# Editing a nanobody against translation initiation factor IF-3

The target is translation initiation factor IF-3 from Chitinophagaceae, possibly just one domain of it: MTAPQNPGGGFSRPPGNNPRPPFSGPRRDGFRGKLPPRKEPEHRINNLIRSPQVRLVGDNVEVGIYSIQEAIRLSQEQGLDLVEISPNVDPPVCKIIDYNKFLYDKKKKEKEKKRKNF

The starting nanobody, numbered sequentially along its chain, is: DVQLVESGGGSVQAGGSLRLSCAASGRNMSNYRMAWFRQAPGKEREFVVAIFWKNGSTSYADSVKGRFTISVDNAKDTVYLQMNSLKPEDTAVYYCAARRVVVGRGGYFQYWGLGTQVTVSS

A model of the two together, with the target as the first chain:
Amino acid sequence: MTAPQNPGGGFSRPPGNNPRPPFSGPRRDGFRGKLPPRKEPEHRINNLIRSPQVRLVGDNVEVGIYSIQEAIRLSQEQGLDLVEISPNVDPPVCKIIDYNKFLYDKKKKEKEKKRKNF
Amino acid sequence: DVQLVESGGGSVQAGGSLRLSCAASGRNMSNYRMAWFRQAPGKEREFVVAIFWKNGSTSYADSVKGRFTISVDNAKDTVYLQMNSLKPEDTAVYYCAARRVVVGRGGYFQYWGLGTQVTVSS
Repeated sequence: MTAPQNPGGGFSRPPGNNPRPPFSGPRRDGFRGKLPPRKEPEHRINNLIRSPQVRLVGDNVEVGIYSIQEAIRLSQEQGLDLVEISPNVDPPVCKIIDYNKFLYDKKKKEKEKKRKNF
Repeated sequence: DVQLVESGGGSVQAGGSLRLSCAASGRNMSNYRMAWFRQAPGKEREFVVAIFWKNGSTSYADSVKGRFTISVDNAKDTVYLQMNSLKPEDTAVYYCAARRVVVGRGGYFQYWGLGTQVTVSS
């Protein structure tokens, strides 16, 4: 008998700011009224970005310095996320990208690096 | 509020095709980002594909790029996922999700369907 696996929640869990019961998950406790704990994103995105200005980069923007309000407006027009990719510079560097795809790609890249650095 | 109902799941042999549908019963979907996620037993839910309704812009996980195609039908308020060249690793419950693009949201999807099972046998 193997120990039960307890798959954790990910970024794609049911919504944290819409108080519906958790839609799914590998854990079923028979008591479904409690919301799962909200996991903080690995990056500051959208309203979590604290700088009043950001440097936008990427192929889908005119590269430059923008107010946070204008940068968010541009991300909304494209239906994407404003993602702070370099937080330790002033102003922080941001991209307008699909954050869910970005996380998928990053996780995949990290697995490939671990295999090769053996 | 937006309600999402998936259909089109089922069993198919490897190499086969399925088309999933996600009917949205809400109003103007033009400012929504629609996505498909999937969850296999014992695994975390993972991103598959997204589309911005207004301009048709898409993002695909690399594992499905070239095999899966997302599209929208404005007349039916429906999102489709055409899945070709299916593999056993595509076996999962597939969820349709919708997110309104607004200032201040944290990237989480607000609306979820109940999911539809896709099973690919070798």

All structures and binding effects here come from computation, not from experiment.

## Round 1

Arginine 33 in CDR1 changes to asparagine, and CDR3 takes arginine 99 to glutamine, arginine 105 to serine and tyrosine 108 to tryptophan. The set is predicted to be deleterious, and no reliable complex emerges.

In the starting design, Arg33 and Arg99 both form salt bridges with target Asp81, which neutral amides cannot reproduce. That is a plausible cause, although Tyr108 also contacts target Arg38 and Lys39.

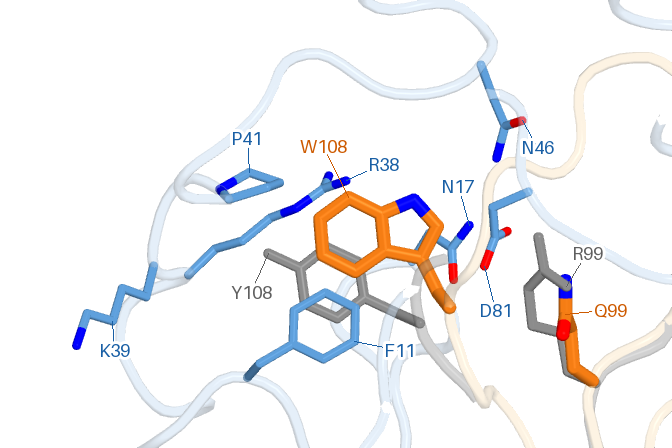
Tyrosine 108 to tryptophan and arginine 99 to glutamine are overlaid on the earlier pose, old side chains gray and new ones orange, with target Arg38, Lys39 and Asp81 in blue. In every panel, a dashed line is a polar contact in that particular model; a bond that most other predictions lack is treated as absent in the text.

## Round 2

Arginine 33 to leucine is paired with phenylalanine 52 to tyrosine in CDR2. This variant scores far below the working design and has no dependable pose.

Leucine can supply neither Arg33's salt bridge nor its hydrogen bond to the backbone of target Gly79. Phe52 rests against target Gln78 and Gly79, where an added hydroxyl might also fit poorly.

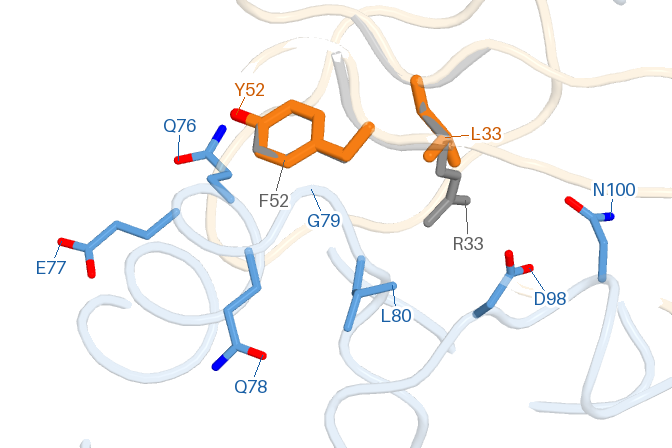
Arginine 33 to leucine and phenylalanine 52 to tyrosine are overlaid on the earlier pose near target Gln78 and Gly79.

## Round 3

Within CDR3, arginine 99 goes to lysine and valine 101 to glutamine. The pair is predicted to bind much worse, with no trustworthy placement.

Lysine keeps the charge but lacks arginine's forked tip, which may matter for pairing with target Asp81. Val101, which lies against target Gln76 and Gly79, changes too, so the cause is unresolved.

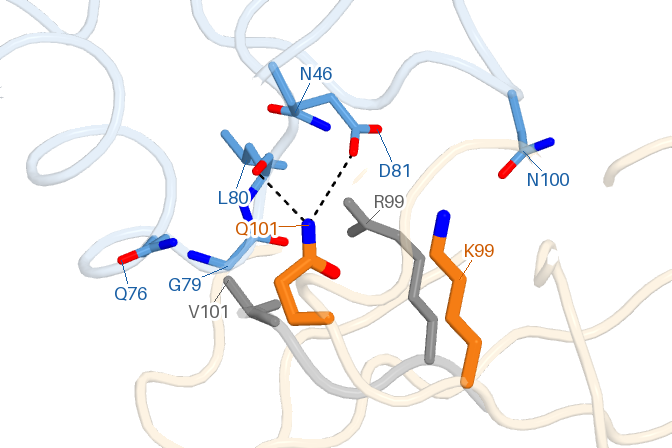
Valine 101 to glutamine and arginine 99 to lysine appear with target Gln76, Gly79 and Asp81.

## Round 4

Two neighbors in CDR3 change: valine 102 to isoleucine and valine 103 to alanine. Together they are predicted to be beneficial, and both join the working design.

Ile102 packs against Gln76 in a target helix, which the shorter valine only grazes. Ala103 gives up valine's contacts with target Ile72 and Gln76. The pose shifts, so this exchange of bulk may let the loop settle more comfortably.

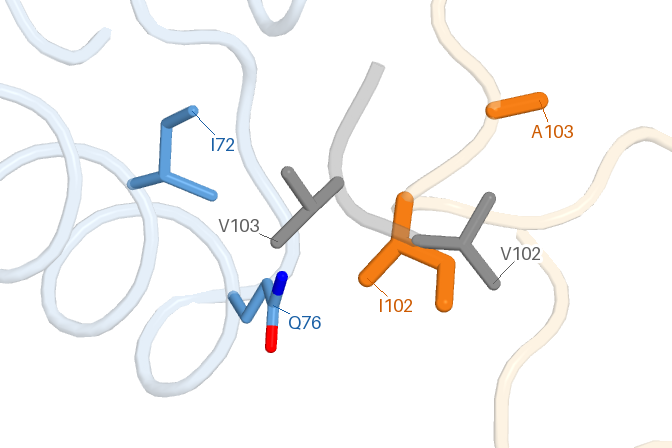
Valine 102 to isoleucine and valine 103 to alanine are shown beside target Ile72 and Gln76.

## Round 5

Serine 57 to isoleucine in CDR2 accompanies three CDR3 edits: valine 101 to glutamine, glycine 104 to serine and glycine 107 to asparagine. The result scores far above the working design, and all four are carried forward.

Ile57 packs on target Gln78, which serine hardly reaches. Gln101 keeps valine's packing and adds hydrogen bonds to target Gln76 and the Leu80 backbone. Asn107 hydrogen-bonds to target Asn100, as glycine's backbone does, but also packs against it and target Tyr99. Ser104 makes little contact.

As the pose adjusts, binder Asn55 bonds to the backbone of target Glu77, while Ser59 and Tyr108 lose hydrogen bonds. Amides plausibly suit this polar surface, though no single edit can be credited. Gln101's presence here casts suspicion on Lys99 in round 3, albeit in a different background.

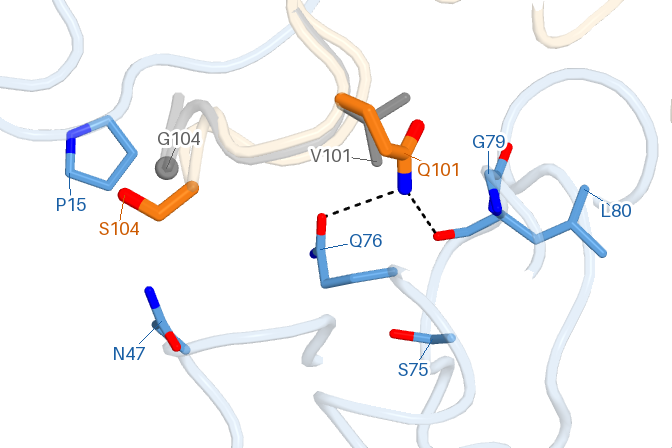
Valine 101 to glutamine and glycine 104 to serine appear near target Asn47, Gln76 and Leu80, with the old binder overlaid on the new pose.

## Round 6

CDR2 takes serine 59 to asparagine, while CDR3 takes arginine 100 to histidine, asparagine 107 to aspartate and tyrosine 108 to histidine. The combination is predicted to be strongly deleterious and yields no convincing complex.

Aspartate cannot donate side-chain hydrogen bonds as Asn107 can beside target Asn100. Asn59 might crowd target Asp98 and Lys101, where serine packs. The other two edited positions have no steady contacts to lose.

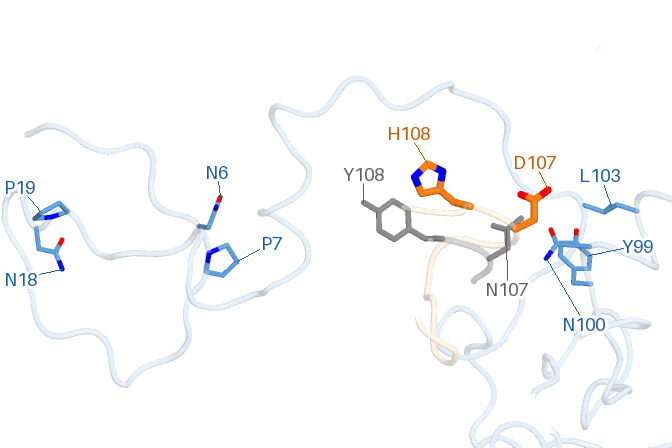
Asparagine 107 to aspartate and tyrosine 108 to histidine are drawn with target Tyr99, Asn100 and Leu103.

## Round 7

The only edit is arginine 100 to glycine in CDR3. It is predicted to bind worse and is set aside.

Neither residue holds a steady target contact, yet the pose moves. Binder Gln101 loses its hydrogen bond to target Gln76, and framework Phe37 and Ser63 lose packing on target Asn100 and Tyr104. Glycine's flexibility may loosen the loop.

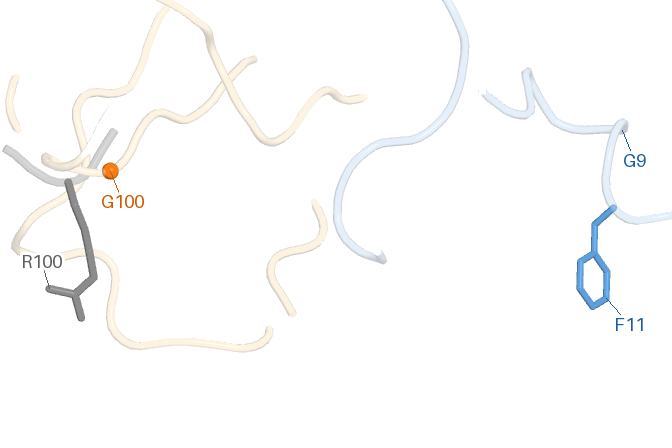
Arginine 100 to glycine is shown with target Gly9 and Phe11.

## Round 8

Phenylalanine 109 in CDR3 changes to tyrosine. This edit is predicted to be beneficial and enters the working design.

The old ring brushes target Asn100, and the new one only brushes Asn100 and Asp98. The benefit seems indirect: in the shifted pose, the backbones of binder Ile102, Ala103 and Ser104 gain hydrogen bonds to target Gln76, Asn47 and Asn46, respectively.

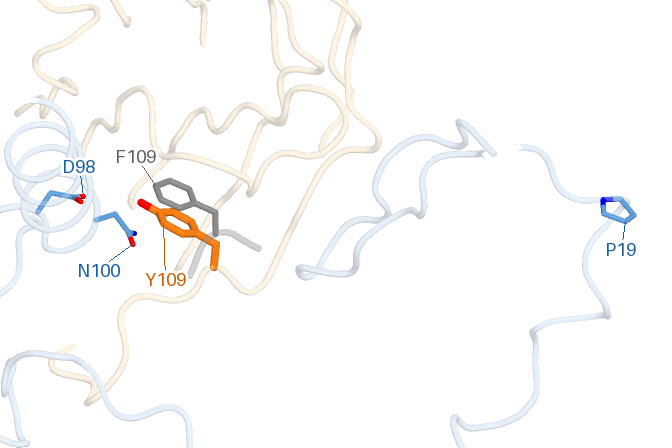
Phenylalanine 109 to tyrosine appears beside target Asp98 and Asn100.

## Round 9

CDR2 receives phenylalanine 52 to histidine and asparagine 55 to leucine. The variant scores well below the working design, by a large margin.

The smaller, more polar His52 still meets target Gly79 but no longer packs on Gln78. Leu55 does pack there, but forfeits asparagine's hydrogen bond to the backbone of target Glu77. Binder Ile102 and Ala103 also lose backbone bonds as the pose moves, suggesting that CDR2 helps position CDR3.

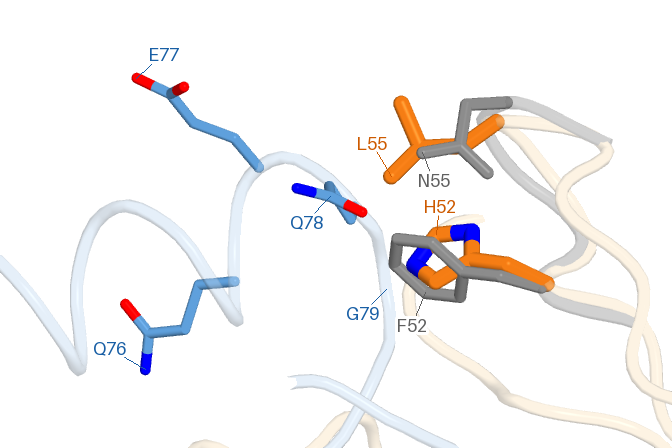
Phenylalanine 52 to histidine and asparagine 55 to leucine appear near target Glu77, Gln78 and Gly79, with the old binder overlaid on the new pose.

## Round 10

Arginine 33 in CDR1 changes to tryptophan. The edit is predicted to be severely deleterious, leaving no credible pose.

In the working design, Arg33 bonds to the backbones of target Gly79 and Leu80 and forms salt bridges with Asp81 and Asp98. A bulky, uncharged ring cannot recreate that network. Because this edit stands alone, it is the clearest evidence for arginine here.

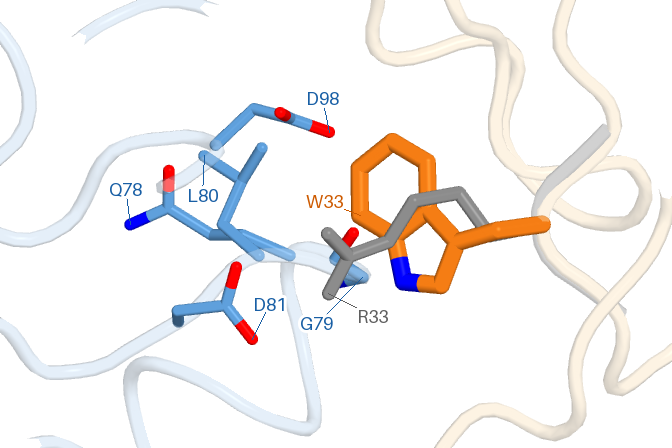
Arginine 33 to tryptophan is overlaid on the earlier pose among target Gly79, Leu80, Asp81 and Asp98.

## Round 11

The edits span all three loops: arginine 33 to methionine, phenylalanine 52 to tryptophan, asparagine 55 to tyrosine and tyrosine 109 to proline. This design is predicted to bind far worse and cannot be placed reliably.

Methionine is long like arginine but offers the two target aspartates no charge, which may be explanation enough. Larger rings could also crowd target Glu77 and Gln78, and proline could distort CDR3.

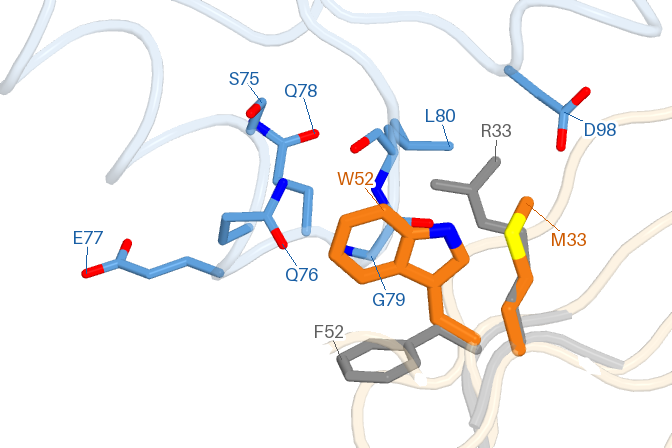
Arginine 33 to methionine and phenylalanine 52 to tryptophan are overlaid on the earlier pose near target Gln78, Gly79 and Asp98.

## Round 12

In CDR2, phenylalanine 52 goes to leucine and serine 59 to arginine. The pair scores far below the working design, without a settled pose.

Leucine removes the flat ring lying on target Gln78 and Gly79. Arg59 might pair with target Asp98, but it also puts bulk and positive charge beside target Lys101. Either edit could be responsible.

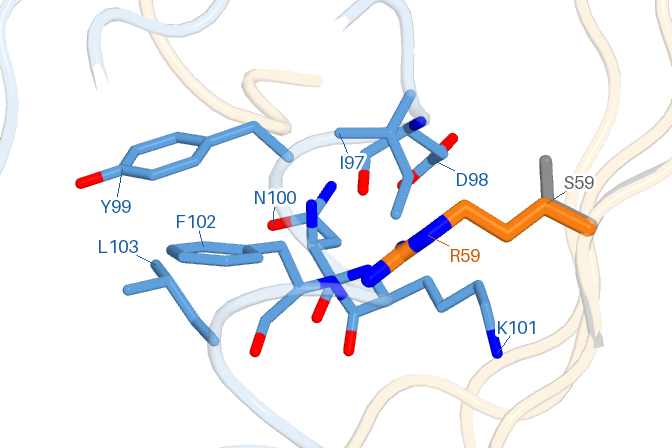
Serine 59 to arginine is overlaid on the earlier pose beside target Asp98 and Lys101.

## Round 13

Arginine 105 in CDR3 changes to methionine. The edit is predicted to be roughly neutral, so the working design keeps arginine.

Arg105 packs on Asn47 and Leu48 in a target loop, whereas methionine merely skims Asn46. Binder Ser104 loses its backbone bond and Asn107 some packing. These contacts, and the charge at 105, appear dispensable.

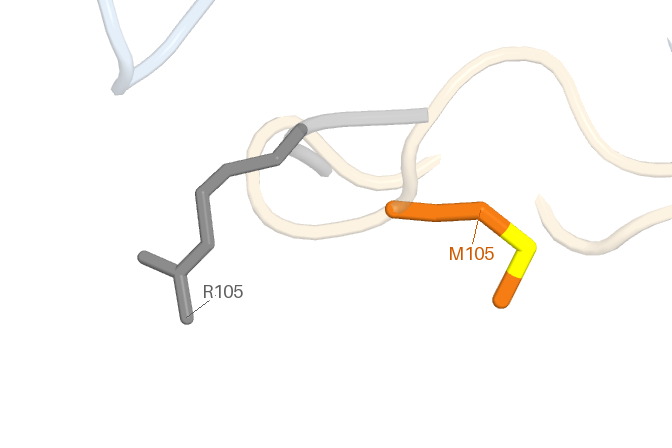
Arginine 105 to methionine is shown with the old binder overlaid on the new pose and no target residue close enough to draw.

## Round 14

This round combines arginine 33 to isoleucine, phenylalanine 52 to tyrosine, isoleucine 57 to valine and, in CDR3, glycine 106 to alanine. The set is predicted to be strongly deleterious, and its placement is uncertain.

Another hydrophobic residue at 33 leaves target Asp81 and Asp98 without that positive partner, the likeliest cause. Any effect of Tyr52 or the shorter Val57 on packing against target Gln78 is masked.

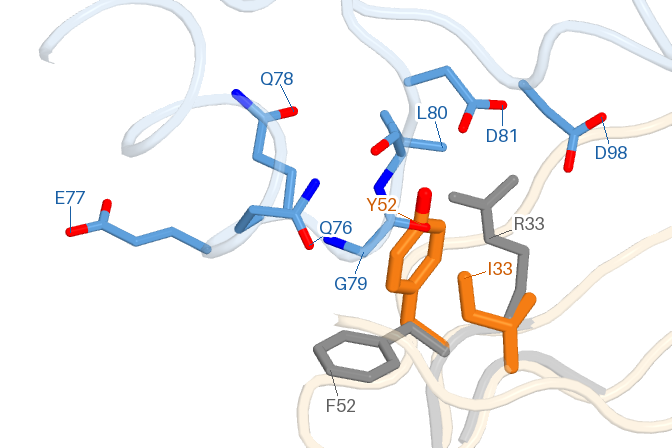
Phenylalanine 52 to tyrosine and arginine 33 to isoleucine are overlaid on the earlier pose near target Gln78, Asp81 and Asp98.

## Round 15

Isoleucine 57 to arginine comes with arginine 99 to alanine, arginine 105 to glutamate and glycine 106 to phenylalanine. The variant is predicted to bind much worse, with no well-defined complex.

Alanine cannot form Arg99's salt bridge to target Asp81, and every replacement tried at 99 accompanies a loss. Still, Arg57 may disturb packing on target Gln78, and Glu105 and Phe106 bring negative charge and bulk toward target Ile45 to Leu48.

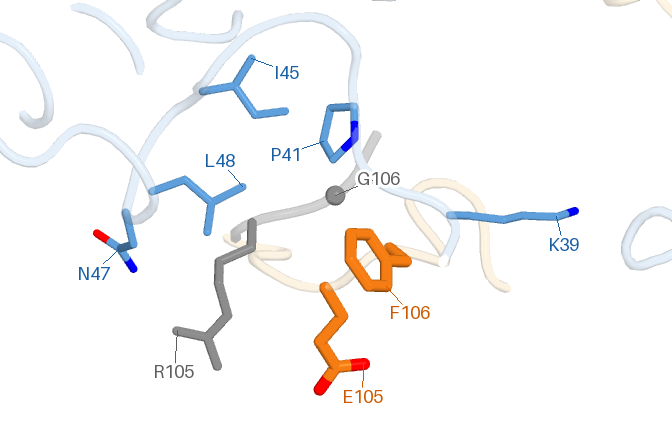
Glycine 106 to phenylalanine and arginine 105 to glutamate are overlaid on the earlier pose near target Ile45, Asn47 and Leu48.

## Round 16

CDR3 takes arginine 105 to tyrosine and glycine 106 to alanine. The pair scores about level with the working design and is not adopted.

Tyr105 keeps the packing on target Leu48 but not Asn47, and Ala106, like glycine, just grazes target Ile45. Binder Asn107 loses packing on target Asn100. This stretch of loop seems tolerant, so Ala106 is an unlikely cause in round 14.

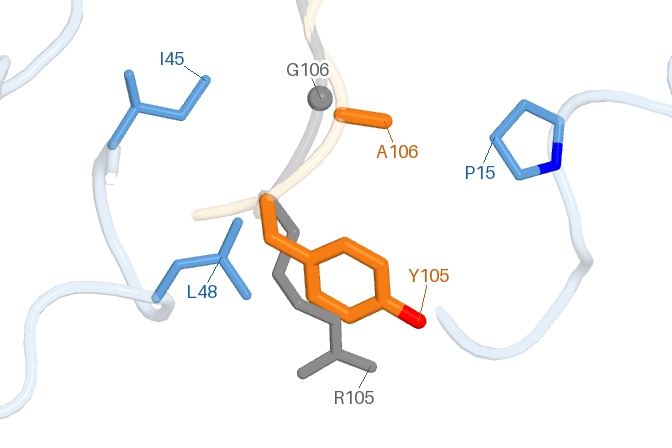
Arginine 105 to tyrosine and glycine 106 to alanine appear beside target Ile45 and Leu48, with the old binder overlaid on the new pose.

## Round 17

Serine 104 in CDR3 changes to phenylalanine. Predicted binding is essentially unchanged, and serine stays.

The backbone bond to target Asn46 gives way to glancing contact with Asn46 and Asn47. Framework Glu46 loses a salt bridge to target Lys108, and binder Asn107 loses some packing. The contacts do not explain why these losses cost so little.

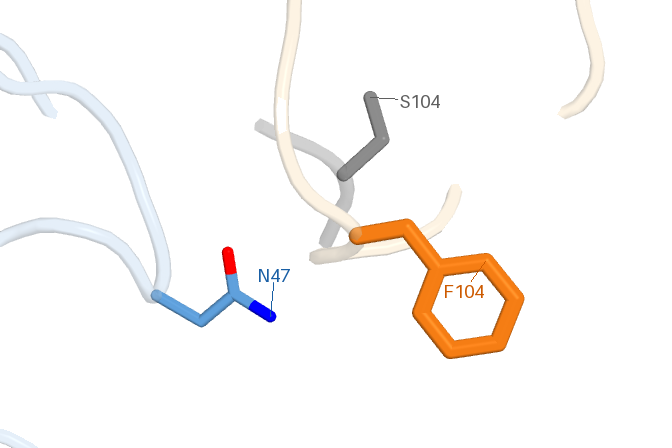
Serine 104 to phenylalanine is shown beside target Asn47.

## What this target wants from a binder

The best design carries the edits from rounds 4, 5 and 8, and is predicted to bind far better than the start: DVQLVESGGGSVQAGGSLRLSCAASGRNMSNYRMAWFRQAPGKEREFVVAIFWKNGITSYADSVKGRFTISVDNAKDTVYLQMNSLKPEDTAVYYCAARRQIASRGNYYQYWGLGTQVTVSS

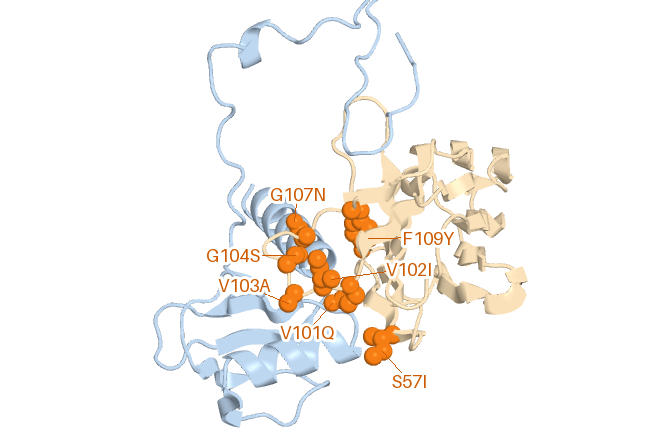
The final complex shows the target in pale blue and the binder in pale orange, with side chains that differ from the start as orange spheres.

The predictions favor arginine at binder position 33, facing target Asp81 and Asp98, and probably at 99, facing Asp81. Along target Gln76 to Leu80, they favor hydrophobic packing from Phe52 and Ile57, with amide hydrogen bonds from Asn55 and Gln101. Binder Asn107 supplies another amide at target Asn100, whose helix also meets a small Ser59 and the framework, including Phe47 and Asp62. Most of these preferences rest on grouped edits, and the framework is untested.

The modelled CDR3 does best with Ile102, a small Ala103 and Tyr109, which together accompany a set of backbone hydrogen bonds to the target. Positions 104 to 106 accept several substitutions without gain. The predictions argue against removing the charge at 33 or placing glycine at 100, and advise caution in replacing Arg99 or Phe52.